The target was a bacterial transcriptional regulator of the Rrf2 family, or possibly one domain of it: MLSNTAEYALKAVLYLAERHGGPPVRAGEMADALRIPRNYLAKILHELARSGVLTSARGKLGGFRLARRPREIPLLMVVSRFDRIEARRSCLLGKRECTDRHPCAAHGRWKALGEQTAAFFRDTTVADLLQDGELAA

The starting design was a 73-residue minibinder: GLFLLLKTIEYLNNVEDMYNFSKEYYEREKKERKERGLGSEEDLKKLEKKFVKDFEEDEEKLFKIFIEEIKNQ

Predicted starting complex, target first:
Amino acid sequence: MLSNTAEYALKAVLYLAERHGGPPVRAGEMADALRIPRNYLAKILHELARSGVLTSARGKLGGFRLARRPREIPLLMVVSRFDRIEARRSCLLGKRECTDRHPCAAHGRWKALGEQTAAFFRDTTVADLLQDGELAA
Amino acid sequence: GLFLLLKTIEYLNNVEDMYNFSKEYYEREKKERKERGLGSEEDLKKLEKKFVKDFEEDEEKLFKIFIEEIKNQ
């Protein structure tokens, strides 16, 4: 399950993707449109800029834009700084000694589910979400 | 039934997520200032006050959104 921070990051990236090719979008506009606290969103946007997902420009006409085309941005790239999707290998039953060598009863299925989740985020792009609006319907 | 309870839990989880991320952001900024020689006691205190003020504003916004959701149901 995604954290709220990662969810907001995805919403911000999708908002910018819908406007790709246009002028930079200011953090305040996004915060109002997405109903996200302004300072919280500003920090999220700066993290996305540090990771190379977004670029920012200063000044009166500044704001944020995607740094790459939507088809070049896997979802994992957006969420990985806010959520440890690929690190979800802990034991479902909470056993600290549960490993591939010494598995609990649920180990194999839990590990496979984690790998499938990571694969989804790695293989799905921002463009896939824009072009597959029928799936959202 | 459980609408109010579930929305309250969602709200509290959202506040916790926001705090954890904002705190990490603040701690990194503090570390970077110390590395640049801008770590006077006064400078770091001002940074802390900004973090607290920003978080209080953000939490107030989340609370207002939560209340609106409760009222509209």

The site combined target helix residues N4, T5 and Y8, a loop from R35 to P37, the following helix through R50, and loop residues R81 and F82. On the binder's first helix, F21 lay among target T5, Y40, K43, I44, E47 and F82, while the second helix ran past target R35, P37 and N39. All structures and binding outcomes described here were predicted by computation, and none was measured experimentally. Each mutant was made from the best design so far, called the parent sequence, and replaced it only by ranking better.

The binder mutation D58H ranked worse than the starting design. D58, on the second helix, had formed hydrogen bonds to the side chain of target N39 and the backbone of N39 and Y40. Aspartate suits the exposed backbone amides near the start of a helix, and histidine probably could not imitate it, although the mutant's binding position was uncertain.

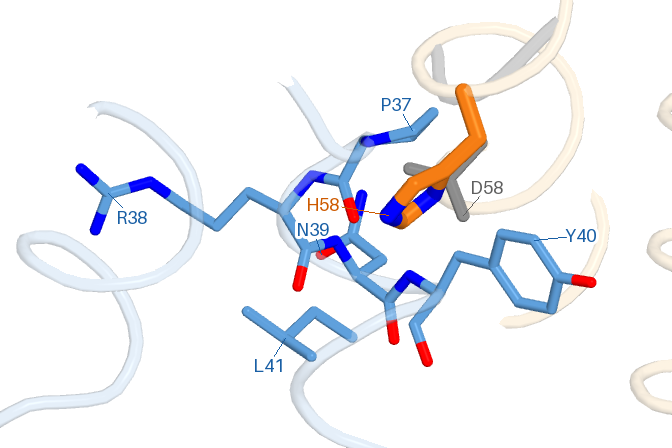
D58H is overlaid on the parent's pose near target P37, N39 and Y40, with the old side chain gray, the new one orange and target residues blue. Throughout, dashed lines are the polar contacts of just the one model drawn; some don't hold up in repeat predictions, and the text doesn't count them.

K61L, on the same helix, was favored by the calculation and carried forward. Lysine had touched only target P37, whereas leucine also reached I36, and binder M18 gained contact with P37. A nonpolar side chain apparently suited this part of the loop better.

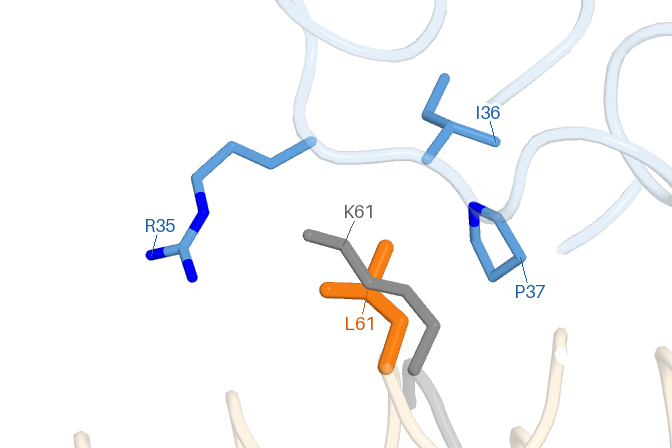
K61L is shown beside target R35, I36 and P37.

Y25W with D54H ranked far worse. In the parent sequence, Y25 of the first helix rested against target K43 and E47, while D54 of the second made a salt bridge to K43 and a backbone hydrogen bond with N39. Losing that negative charge may have hurt, but the complex was not reliably modelled and neither mutation was isolated.

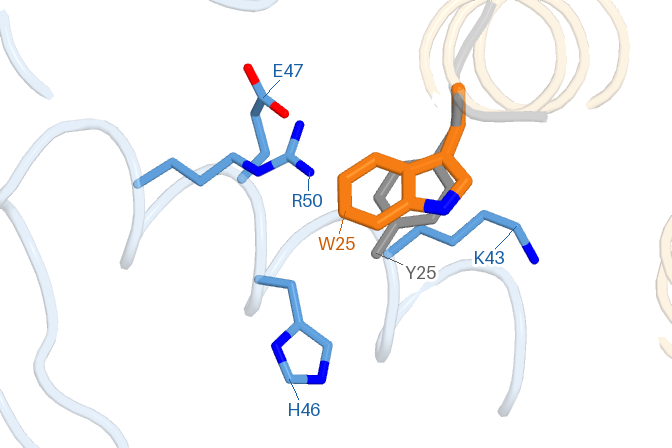
Y25W is shown with target K43, H46, E47 and R50.

N14T, on the first helix, was predicted to be harmless but no improvement. Threonine touched target N4, as asparagine had. Binder L61 lost its contact with target I36 at no evident cost, and the parent sequence stayed.

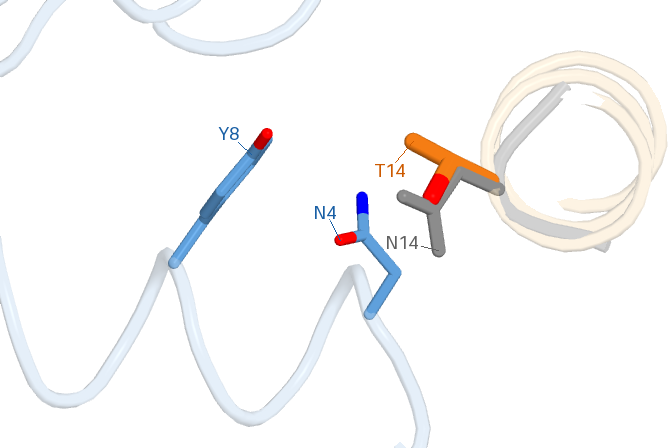
N14T appears next to target N4 and Y8.

The combination Y25W, K46E, D54E and I65K underperformed in silico. Besides altering two partners of target K43, it changed binder K46, which had no lasting target contact, and I65, which had lain against target R35. A lysine near that arginine might be repelled, but no dependable structure was available to test the idea.

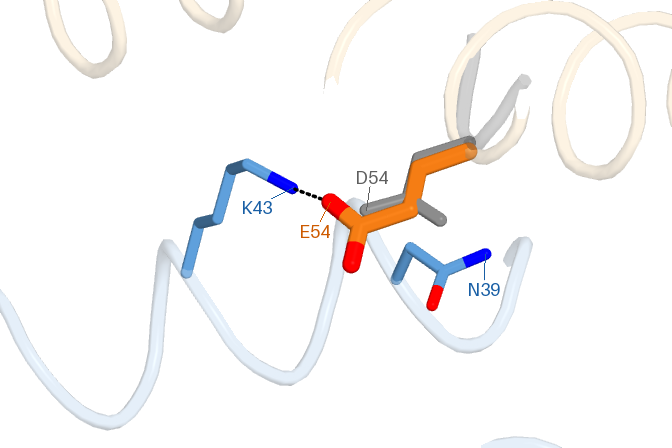
D54E is drawn with target N39 and K43.

For F21Y, the predicted effect was negative. Phenylalanine had been enclosed by target side chains including Y40, I44 and F82. The mutant's placement was doubtful, but a hydroxyl in these largely nonpolar surroundings plausibly lacked room or a hydrogen-bond partner.

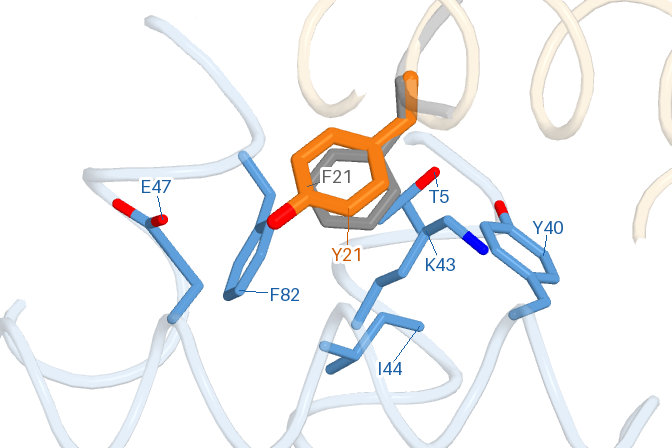
F21Y is shown among target T5, Y40, K43, I44, E47 and F82.

M18L with Y25W was disfavored by the calculation. Binder M18 had spanned target P37 and Y40, which a shorter, branched leucine might do less well. Equally, tryptophan might have been too bulky beside target K43 and E47, and the uncertain model could not distinguish these explanations.

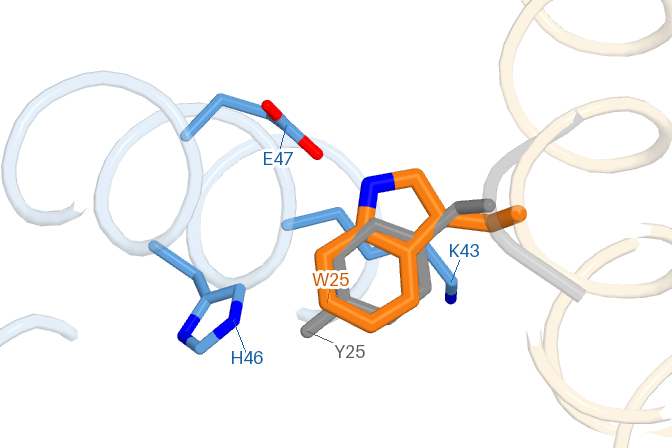
Y25W appears beside target K43, H46 and E47.

L61F was predicted to be helpful and entered the parent sequence. Phenylalanine kept leucine's contacts with target I36 and P37 and added R35. From lysine to leucine to phenylalanine, the ranking rose as more of the loop was covered, suggesting that a broad nonpolar surface mattered here.

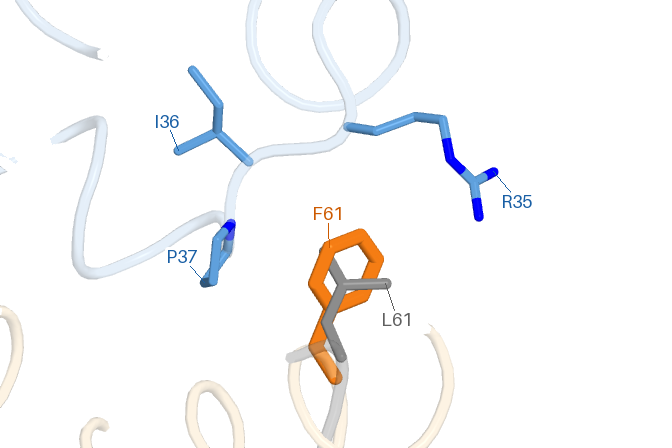
L61F is drawn against target R35, I36 and P37.

N14H ranked about the same as the parent sequence and was not kept. Where asparagine had simply touched target N4, histidine contacted and hydrogen-bonded to both N4 and Y8. Such bonds need not bring a net gain, since polar groups give up bonds to water to form them.

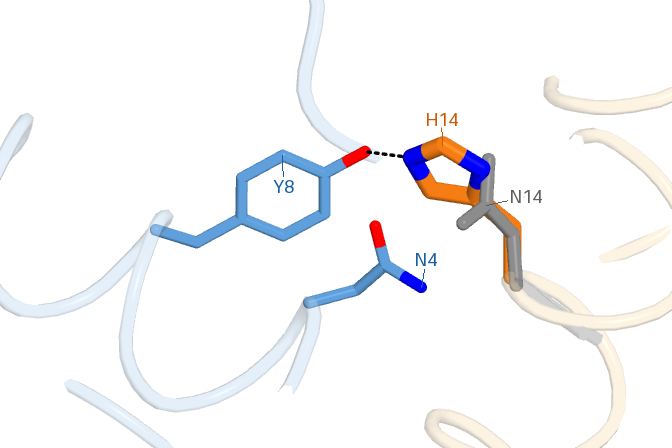
N14H is shown with target N4 and Y8.

F21R was strongly disfavored and gave no trustworthy complex. It replaced the ring beside target I44 and F82 with a charged side chain that is costly to bury. Together with F21Y, this implied that the pocket tolerated polarity poorly and positive charge still less.

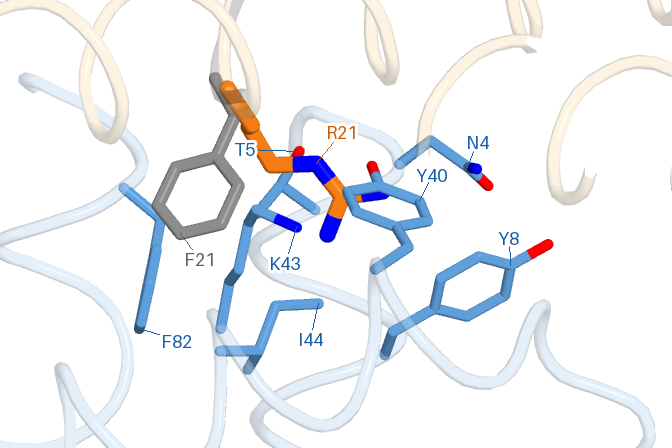
F21R is overlaid on the parent's pose near target Y40, K43, I44 and F82.

The predicted effect of D58E was strongly negative. Glutamate preserved the charge but added a methylene group. Although the mutant could not be placed with confidence, the result suggested that bonding to target N39 and Y40 depended on aspartate's exact reach.

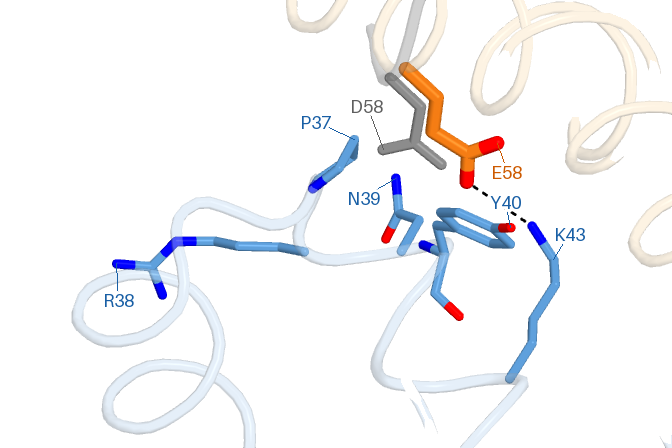
D58E appears with target P37, N39, Y40 and K43.

The mutant carrying R28Q, D54Q, E57T and D58I ranked far worse. It removed the charges that had paired binder R28 with target E47 and binder D54 with target K43, and replaced E57 and D58, both hydrogen-bond partners of target N39. Its geometry was unresolved, but the earlier single mutants made the loss of D58 a likely contributor.

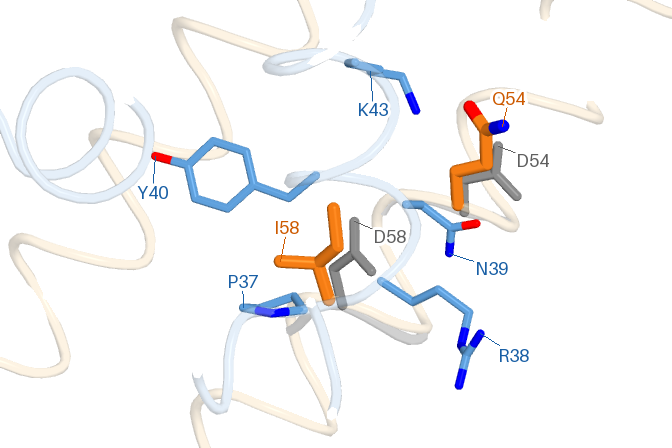
D58I and D54Q are overlaid on the parent's pose near target N39, Y40 and K43.

Y25R, E32I, E57Q and E68R together greatly underperformed in silico. Binder E32 and E68 had formed salt bridges with target R50 and R35, respectively, while Y25 lay against target K43 and E57 bonded to N39. Removing acids and adding arginines probably conflicted with this basic surface, though the new contacts could not be established.

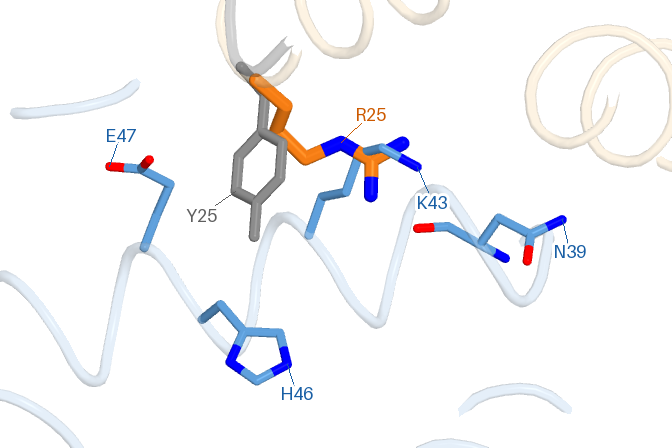
Y25R is overlaid on the parent's pose beside target K43, H46 and E47.

The set N14H, S22Q, F61K and I65K was predicted to be very harmful. Binder S22 had only grazed target Y40 and K43, whereas F61 and I65 had both met target R35. No reliable arrangement emerged, but since N14H alone was neutral, replacing these nonpolar loop contacts with lysines was a plausible cause.

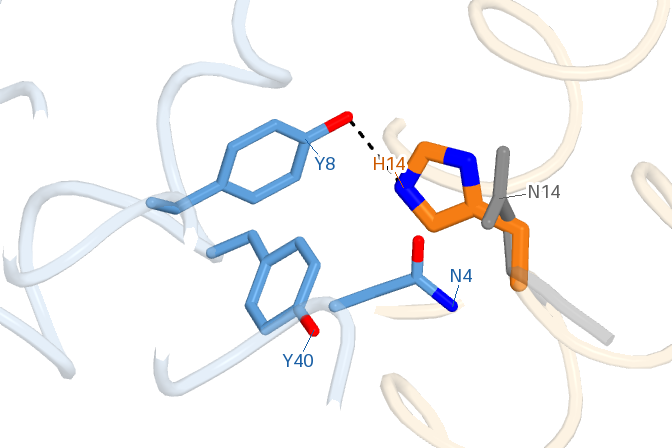
N14H is drawn near target N4, Y8 and Y40.

The set N14H, K31R, K49E and E59K was strongly favored, and all four mutations were carried forward. H14 again hydrogen-bonded to target N4 and Y8, and binder Y25 gained contact with target H46. The other three positions made no persistent target contact before or after. Because N14H alone had been neutral, the contacts did not explain so large a gain; an indirect effect on the binder's helices was one possibility.

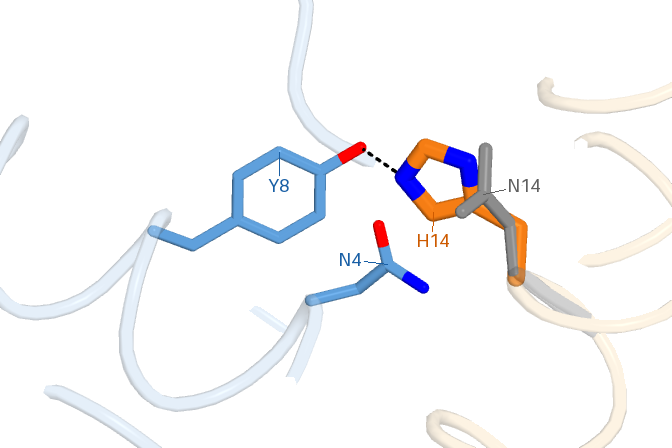
N14H appears alongside target N4 and Y8.

H14N, M18E, D58E and L62F together ranked far worse. Binder residue 14 lost target Y8, and residue 18 lost P37 while placing a charge against Y40. E58 gained a salt bridge to target K43 but lost the hydrogen bonds to N39. F62 added contact with target Y40, yet the losses apparently outweighed the gains.

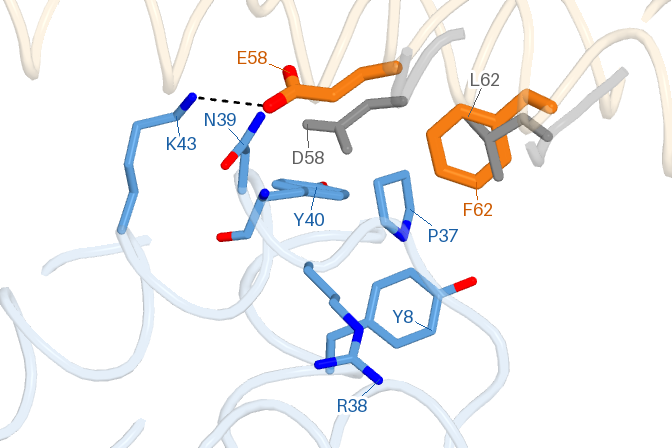
D58E and L62F are shown with target P37, N39, Y40 and K43.

R28E with D58E had a strongly negative predicted effect. Binder R28 had paired with target E47 while lying near the like-charged R50 and R81; E28 paired with R50 instead. E58 again traded its hydrogen bonds to target N39 for a salt bridge to K43, while binder D54 lost its own bridge to K43 and M18 lost target P37. Since D58E alone was very harmful, the effect of R28E remained unknown.

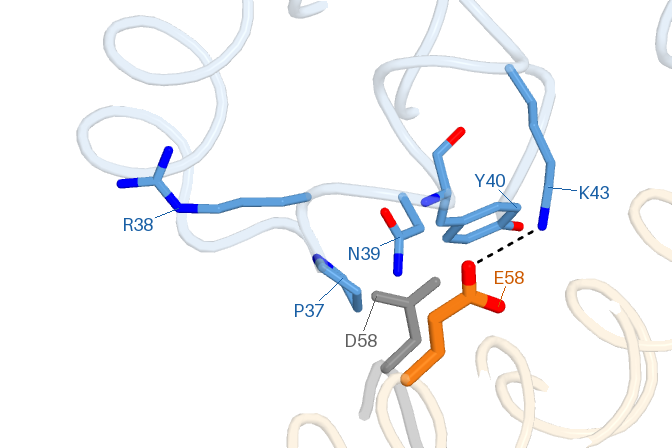
D58E is drawn among target P37, N39, Y40 and K43.

S22M with D54E outperformed the parent sequence in silico and was adopted. Where serine had scarcely reached the target, methionine lay against N39 and Y40. E54 preserved aspartate's interactions with target N39 and K43, and binder Y26 gained a hydrogen bond to K43. Fuller packing may explain the gain, but neither mutation was tested alone.

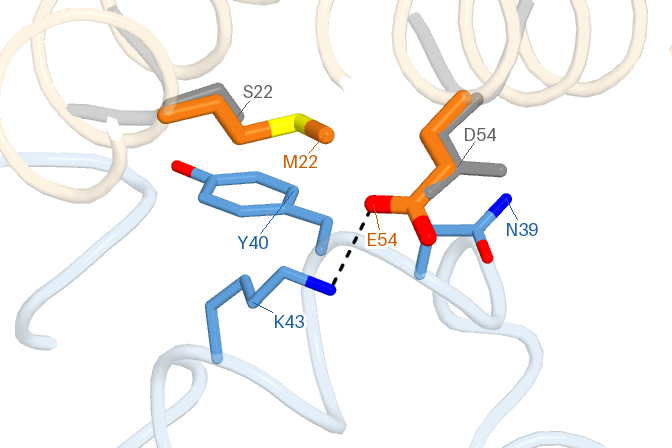
D54E and S22M are shown beside target N39, Y40 and K43.

The best design ranked far better than the start, had a confidently predicted interface, and carried N14H, S22M, K31R, K49E, D54E, E59K and K61F: GLFLLLKTIEYLNHVEDMYNFMKEYYEREKRERKERGLGSEEDLKKLEEKFVKEFEEDKEFLFKIFIEEIKNQ

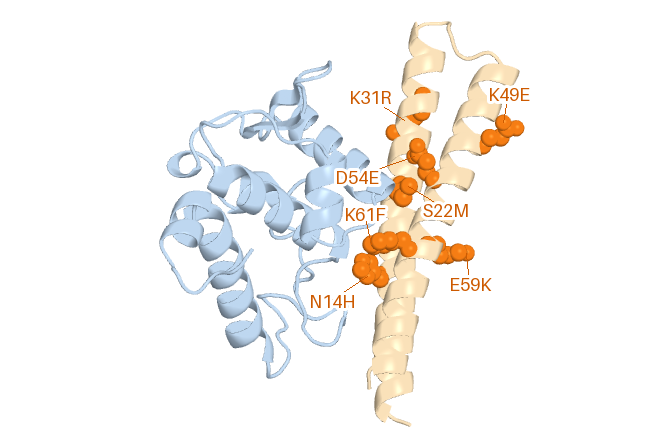
The final complex is shown with the target pale blue, the binder pale orange and side chains that differ from the start as orange spheres.

Against this target, the predictions most clearly favored three binder features: phenylalanine at 21 in the pocket lined by target Y40, I44 and F82; aspartate at 58 against the backbone of target N39 and Y40; and a large nonpolar residue at 61, preferably phenylalanine, over the R35 to P37 loop. On less direct evidence, they favored methionines at 18 and 22 around target Y40, tyrosine at 25, and acids at 32, 54 and 68 facing target R50, K43 and R35. Position 14 accepted asparagine, threonine or histidine, and the large gain with histidine came only in company with R31, E49 and K59. The predictions argued against added polarity at 21 and against replacing D58, even with glutamate. Combinations that put tryptophan at 25 or new positive charges opposite the target's basic residues were also consistently disfavored.